# Reading mutations in an antibody Fv against a Chloroflexota calcium-binding protein

The target is a calcium-binding protein from Chloroflexota.

Target sequence: MKPIPEDKAREERIGEITADANDIEEIMMGWFAYLDDSIVFPFEAECIEQEQISPLRKGEKVTALELLSEEDSRNDFFVLIEWSGRKMGVPLAQLKPLKVSKETKQAIEDWQYWKARGYEF

Starting Fv, with heavy (HC) and light (LC) chains each numbered sequentially: VH: EVQLVQSGAEVKKPGESLKISCKGSGYNLNNKFIGWVRQMPGKGLEWMGMILPGFGLTRYSPSFQGQVTISADKSITTAYLQWSSLKASDTAMYYCARLAKFRKTGALDPWGQGTLVTVSS VL: DIVMTQTPLSSPVTLGQPASISCRSSQSIDEDSIINTLSWLQQRPGQPPRLLIYKISNRFSGVPDRFSGSGAGTDFTLKISRVEAEDVGVYYCMQRVLTKVTFGGGTKVEIK

Folding the sequences together gives this model.
Amino acid sequence: MKPIPEDKAREERIGEITADANDIEEIMMGWFAYLDDSIVFPFEAECIEQEQISPLRKGEKVTALELLSEEDSRNDFFVLIEWSGRKMGVPLAQLKPLKVSKETKQAIEDWQYWKARGYEF
Amino acid sequence: EVQLVQSGAEVKKPGESLKISCKGSGYNLNNKFIGWVRQMPGKGLEWMGMILPGFGLTRYSPSFQGQVTISADKSITTAYLQWSSLKASDTAMYYCARLAKFRKTGALDPWGQGTLVTVSS
Amino acid sequence: DIVMTQTPLSSPVTLGQPASISCRSSQSIDEDSIINTLSWLQQRPGQPPRLLIYKISNRFSGVPDRFSGSGAGTDFTLKISRVEAEDVGVYYCMQRVLTKVTFGGGTKVEIK
């Protein structure tokens, strides 16, 4: 486990997002609502971490097009990207947003924080 | 202009099954929160529950849990409300509505036109 | 569980006069909340509900400026400054907390 320090402001937002959730699905619905509300597409991004299910390597630049809603994405959130003229789904957490609004940056970083803390649905 | 279009009025007998539909005219419902609202004759609005079709995630108001099934068909962008065994007390107008993003209105907009269900012996 | 209490239940109003509708929630609305908000709906006779006011005080597109919303904490008000014949119907407050929705009991506005 990679223990990172708690961030009080992020924990407060996460607490609101997950408040009164009774199961994993309600936690996931809360996160989707928050991310869908806060992230403005499209945005430019850079891959910051290689993931087994993604062909992206660190430093590769992509355009993120939309937040995906797929039943088989039970423990993660994926975004549709455009990369070298092709479209594919990649984990949101592997992308660093470039030149985005404060709200979009905050939402993506809150999700990355959730993952880095080892929280689960 | 994008709208929610519901299936037509139904006249049924107690014990019969029923499935009514809500389809997005001109847009994809899979990444939208779609809710169902009951209005009994002469009464107010009652929240029944909702679905996020892309994830197949549903949540029910406690008073409707186990009484109805909310579902969706992602391929035709349609949400459904279903009873396995209708009761006379299910006689009501049923609306679907989209739960808009918090950054937008955060409210129910748009609404379907309604489906009148009449259950009588 | 959130309880929304609307008063009055019925508001007969003379044409051109104001109407005021109250909504009280059992759960406070923090203006800084990213998941909790209050809205007002109008349902004209024989029609589906429609959005009037969102986020306490913002008029939805196409809503006349004679409608206004206000309030804070647990107490919220919808005002119609000059009631017109087309304003006849039932008005509902609605509180949303994330994916949970609660309606007020409704207030019938009618012309006397």

All structures and binding outcomes here are computed predictions, untested by experiment.

## HC G56->L

Problem: What happens when this CDR-H2 glycine acquires a hydrophobic side chain?

Solution: Predicted binding is unchanged. Leucine, like glycine, only grazes target E71, so its extra carbons appear to find little to bury. The starting design remains the parent, the best design so far, from which the next mutant is made.

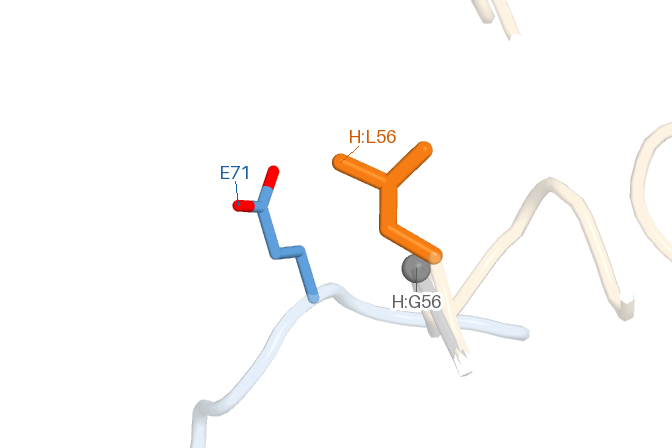
HC G56->L beside target E71, with the old side chain gray, the new one orange and target residues blue. Dashes in these pictures mark polar contacts in a single prediction; some don't hold up in repeat predictions, and the text doesn't count them.

## HC R103->K

Problem: Can one positive residue stand in for another in CDR-H3?

Solution: Yes, the mutant is predicted to match the parent, which stays. Lysine keeps the main-chain hydrogen bond to target D37 but gives up arginine's packing there and its bond to that residue's backbone. A new salt bridge to target E103 may compensate.

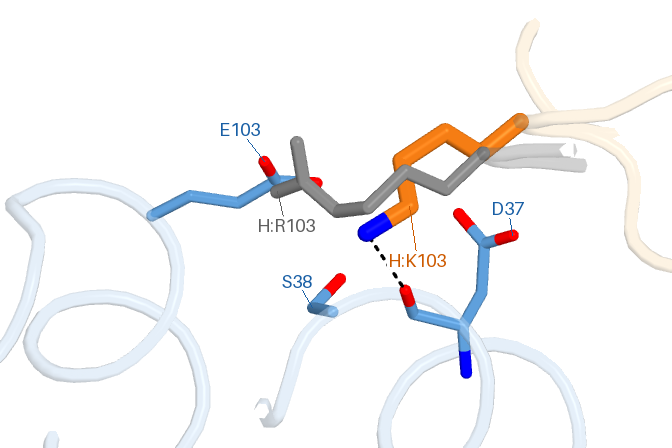
HC R103->K with target D37, S38 and E103.

## LC V97->D

Problem: How does a negative charge fare at this CDR-L3 position?

Solution: The prediction holds level, and the mutation is set aside. Valine has no lasting target contact. Aspartate lies near the like charge of target D20, apparently at little cost.

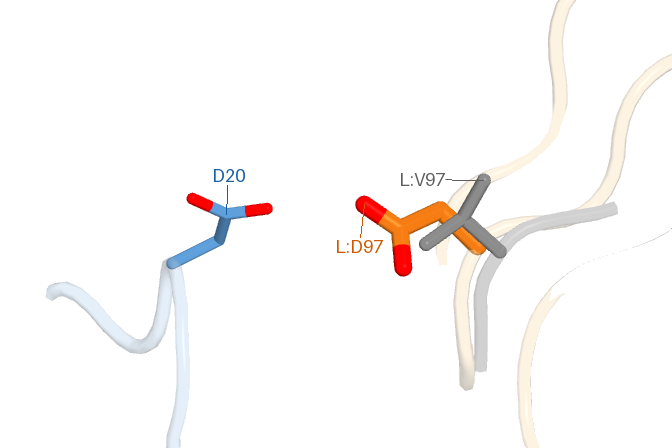
LC V97->D near target D20.

## HC K104->L

Problem: Does it matter if this CDR-H3 lysine becomes hydrophobic?

Solution: There is no predicted gain or loss, so the parent stands. Neither residue steadily touches the target, which probably explains the indifference.

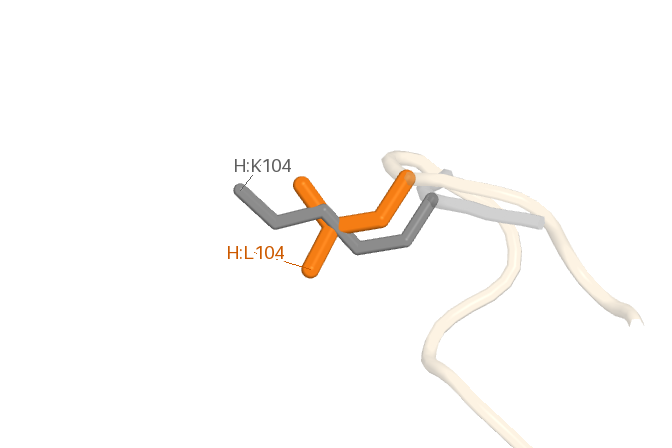
HC K104->L, with no target residue near enough to draw.

## HC R103->Q

Problem: What if this CDR-H3 position stays polar but loses its charge?

Solution: Predicted binding is about the same, and arginine stays. Glutamine still rests against target D37 and hydrogen-bonds to its backbone, though the bond from the binder's main chain goes. Positive charge seems dispensable here.

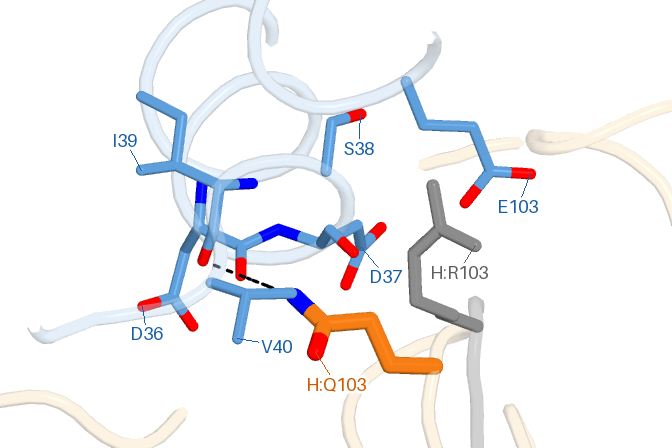
HC R103->Q with target D36 through V40 and E103.

## HC L57->M

Problem: How does flexible methionine compare with branched leucine in CDR-H2?

Solution: The two tie in the prediction, leaving the parent in place. Both lie against target E25, M28 and M29, suggesting that either hydrophobic shape covers this stretch of helix adequately.

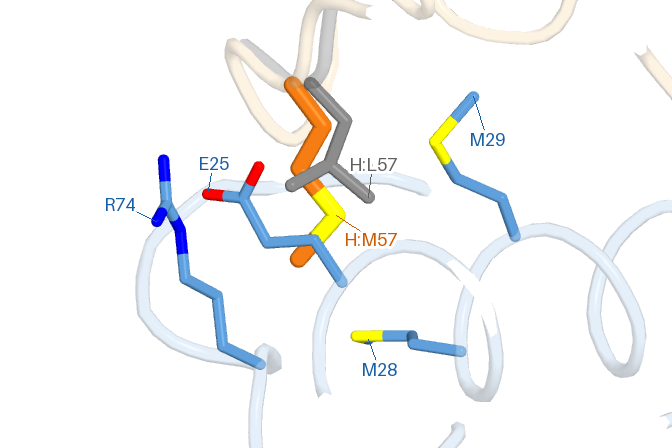
HC L57->M with target E25, M28, M29 and R74.

## LC S33->G

Problem: What follows from removing a small polar side chain in CDR-L1?

Solution: A predicted gain follows, and this mutant becomes the parent. Serine hydrogen-bonds to target E16, whereas glycine makes no persistent contact. Its neighbours rearrange: LC I34 now meets target E16, and LC I35 moves from there to target D37. HC R59 also replaces LC K100 in bonding to the backbone of target D20.

Glycine may let the loop settle into a fit worth more than the lost hydrogen bond.

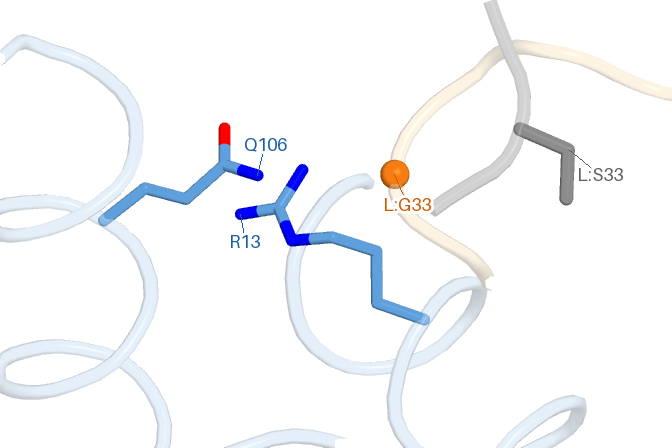
LC S33->G with target R13 and Q106, the old binder overlaid on the new pose.

## HC F102->S

Problem: What does trading a CDR-H3 aromatic ring for a hydroxyl do?

Solution: It brings a predicted loss, so phenylalanine stays. Serine preserves the main-chain hydrogen bond to target D37 but not the packing against it. Elsewhere, HC K101 loses its salt bridge to target D36 and HC M50 leaves target M29, while HC R59 gains bridges to target D23 and E25. The cost may lie in this wider rearrangement, as no single contact clearly explains it.

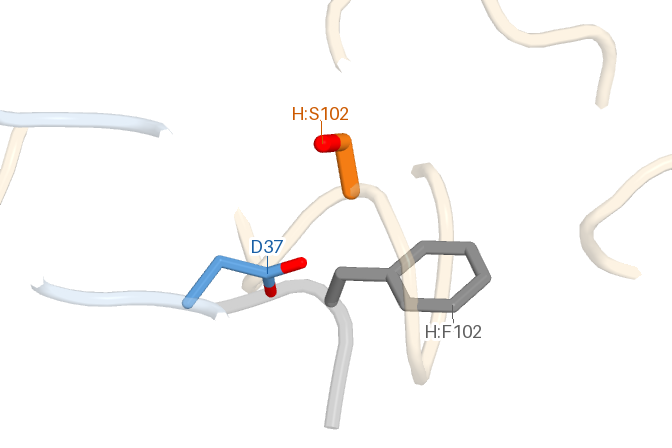
HC F102->S beside target D37.

## LC K100->A

Problem: What happens when this CDR-L3 lysine is trimmed to a methyl group?

Solution: The mutant shows no predicted change, and the parent is kept. Lysine forms a salt bridge with target D20, and alanine offers nothing in its place. Perhaps that pairing only just repays the cost of drawing two charges out of water.

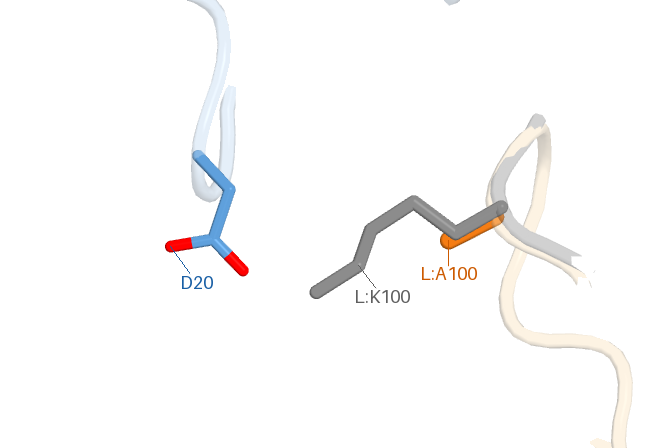
LC K100->A beside target D20.

## HC K101->G

Problem: And if this CDR-H3 lysine loses its whole side chain?

Solution: The predicted loss is large, and the mutation is dropped. Lysine both lies against target D36 and pairs with its charge, while glycine merely brushes target D37. HC F102 and LC I35 also stop packing against target D37, although HC R103 starts to. Lysine probably supports the local arrangement as well as supplying charge, and glycine may loosen the loop.

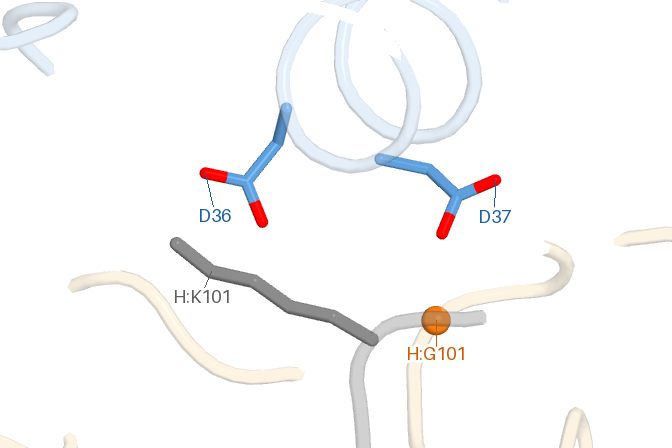
HC K101->G with target D36 and D37.

## HC G54->R

Problem: How does a long, positive side chain do in place of this CDR-H2 glycine?

Solution: It produces a large predicted loss, so glycine remains. Glycine sits lightly against target S69 and E70. Arginine reaches target E66 for a salt bridge, but packing disappears between HC F55 and target M28, HC R59 and target M29, and HC K101 and target D36. Its bulk, or its narrower range of backbone angles, likely disturbs the fit more than one ion pair can repay.

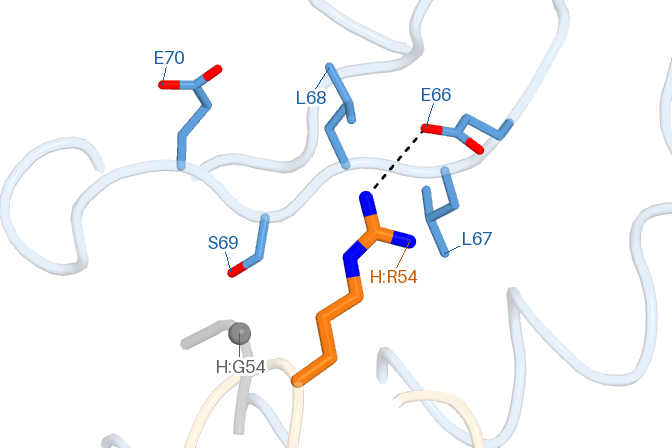
HC G54->R with target E66 through E70.

## HC R103->Y

Problem: Does an aromatic residue suit this CDR-H3 position?

Solution: The result is a predicted loss, and the parent stands. In this parent, arginine only skims target D36, D37, I39 and V40, while tyrosine makes a main-chain hydrogen bond to target D37. These contacts do not explain the loss. Since lysine and glutamine are tolerated in the earlier parent, the site may prefer a flexible side chain to a rigid ring.

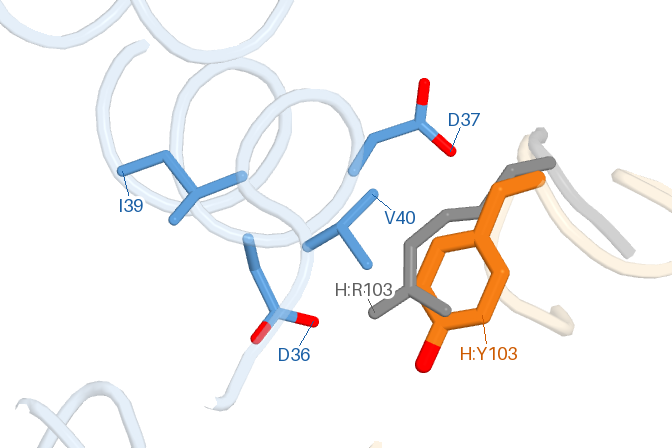
HC R103->Y with target D36, D37, I39 and V40.

## HC F55->L

Problem: Can a smaller hydrophobic residue replace this CDR-H2 ring?

Solution: It can, with predicted binding about level, though the mutation is not carried forward. Phenylalanine nestles among target M28, F32, L68, S69 and F77. Leucine keeps target F32 and S69, including the backbone hydrogen bond to the latter, and exchanges the rest for target E70 and E71. The shared contacts may be the ones that matter most.

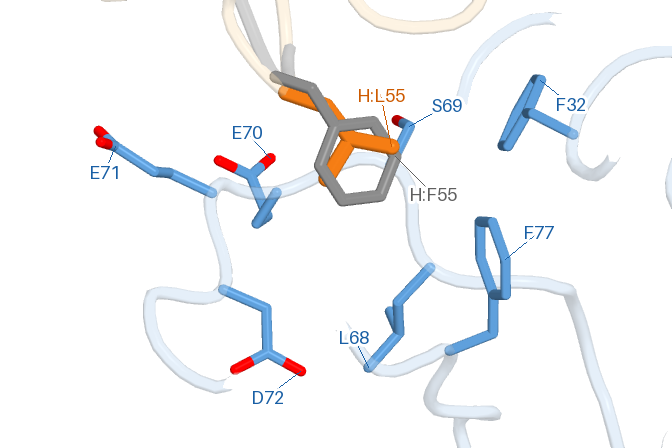
HC F55->L with target F32, L68 through D72, and F77.

## HC R59->Y

Problem: What comes of exchanging this CDR-H2 arginine for tyrosine?

Solution: Arginine is retained, because the mutant shows a predicted loss. Both residues press against target E26 and M29, but only arginine adds a salt bridge to target E26 and a hydrogen bond to the backbone of target D20. With packing preserved, those polar contacts are the likely difference.

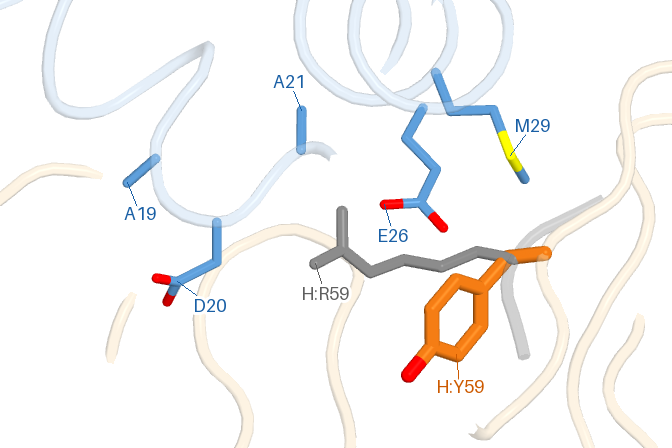
HC R59->Y with target A19, D20, A21, E26 and M29.

## HC F102->D

Problem: What if this CDR-H3 phenylalanine becomes an acid?

Solution: The prediction is essentially unchanged, as is the parent. Aspartate gives up the ring's packing and the main-chain bond to target D37. HC K101 loses its bridge to target D36, while HC N31 gains a hydrogen bond to the backbone of target L67.

The contacts leave it unclear why aspartate is tolerated when serine is not. Evidently neither the missing ring nor that broken bridge is enough to guarantee a predicted loss.

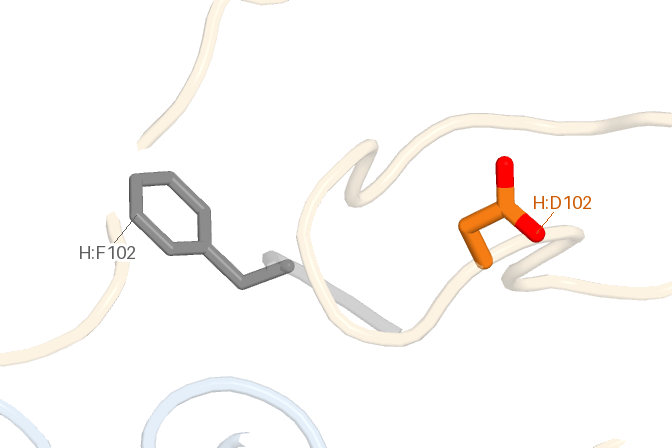
HC F102->D, the old binder overlaid on the new pose, with no target residue near enough to draw.

## LC I35->F

Problem: How does an aromatic ring compare with isoleucine in CDR-L1?

Solution: It gives a predicted gain, making this mutant the parent. Isoleucine leans on target D37, and phenylalanine keeps that contact while also reaching target Y34. HC R103 gains packing against target D37, and HC K101 packs less against target D36 but retains the salt bridge. The broader ring plausibly helps by spanning two target residues about one helical turn apart.

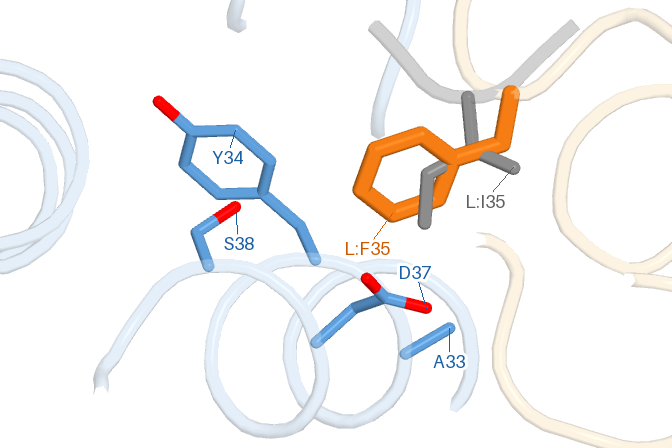
LC I35->F with target A33, Y34, D37 and S38.

## The resulting design

The best design overall carries LC S33->G and LC I35->F. Together they give a large predicted gain over the start, with a confidently modelled interface.

Final sequence: VH: EVQLVQSGAEVKKPGESLKISCKGSGYNLNNKFIGWVRQMPGKGLEWMGMILPGFGLTRYSPSFQGQVTISADKSITTAYLQWSSLKASDTAMYYCARLAKFRKTGALDPWGQGTLVTVSS VL: DIVMTQTPLSSPVTLGQPASISCRSSQSIDEDGIFNTLSWLQQRPGQPPRLLIYKISNRFSGVPDRFSGSGAGTDFTLKISRVEAEDVGVYYCMQRVLTKVTFGGGTKVEIK

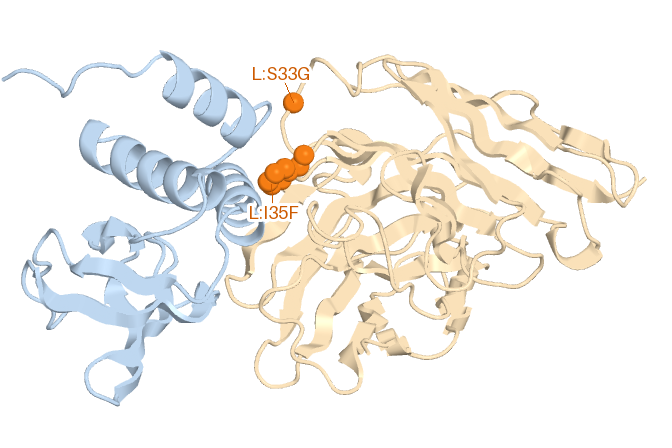
The final complex, with the target pale blue, the binder pale orange and side chains that differ from the start as orange spheres.

## What does this target want from a binder?

The predictions favor hydrophobic cover for the target helix bearing M28, M29, F32, A33 and Y34. HC F33, M50, L52, F55 and L57 supply it, along with LC I34, F35 and L98, although several of these are never varied. Leucine serves at HC 55 and methionine at HC 57. In CDR-L1, the preference is for glycine at LC 33 and an aromatic ring at LC 35.

Around that patch, they favor long, positive side chains that sit closely against acidic partners: HC R59 at target E26 and HC K101 at target D36. Charge appears optional at LC 100, HC 103 and HC 104, with flexible polar residues suiting HC 103.

They disfavor tyrosine at HC 59 or HC 103, serine at HC 102 and, most strongly, glycine at HC 101 or bulky arginine in place of HC G54. Even on this acidic surface, preserving the modelled fit appears to count for more than adding a salt bridge.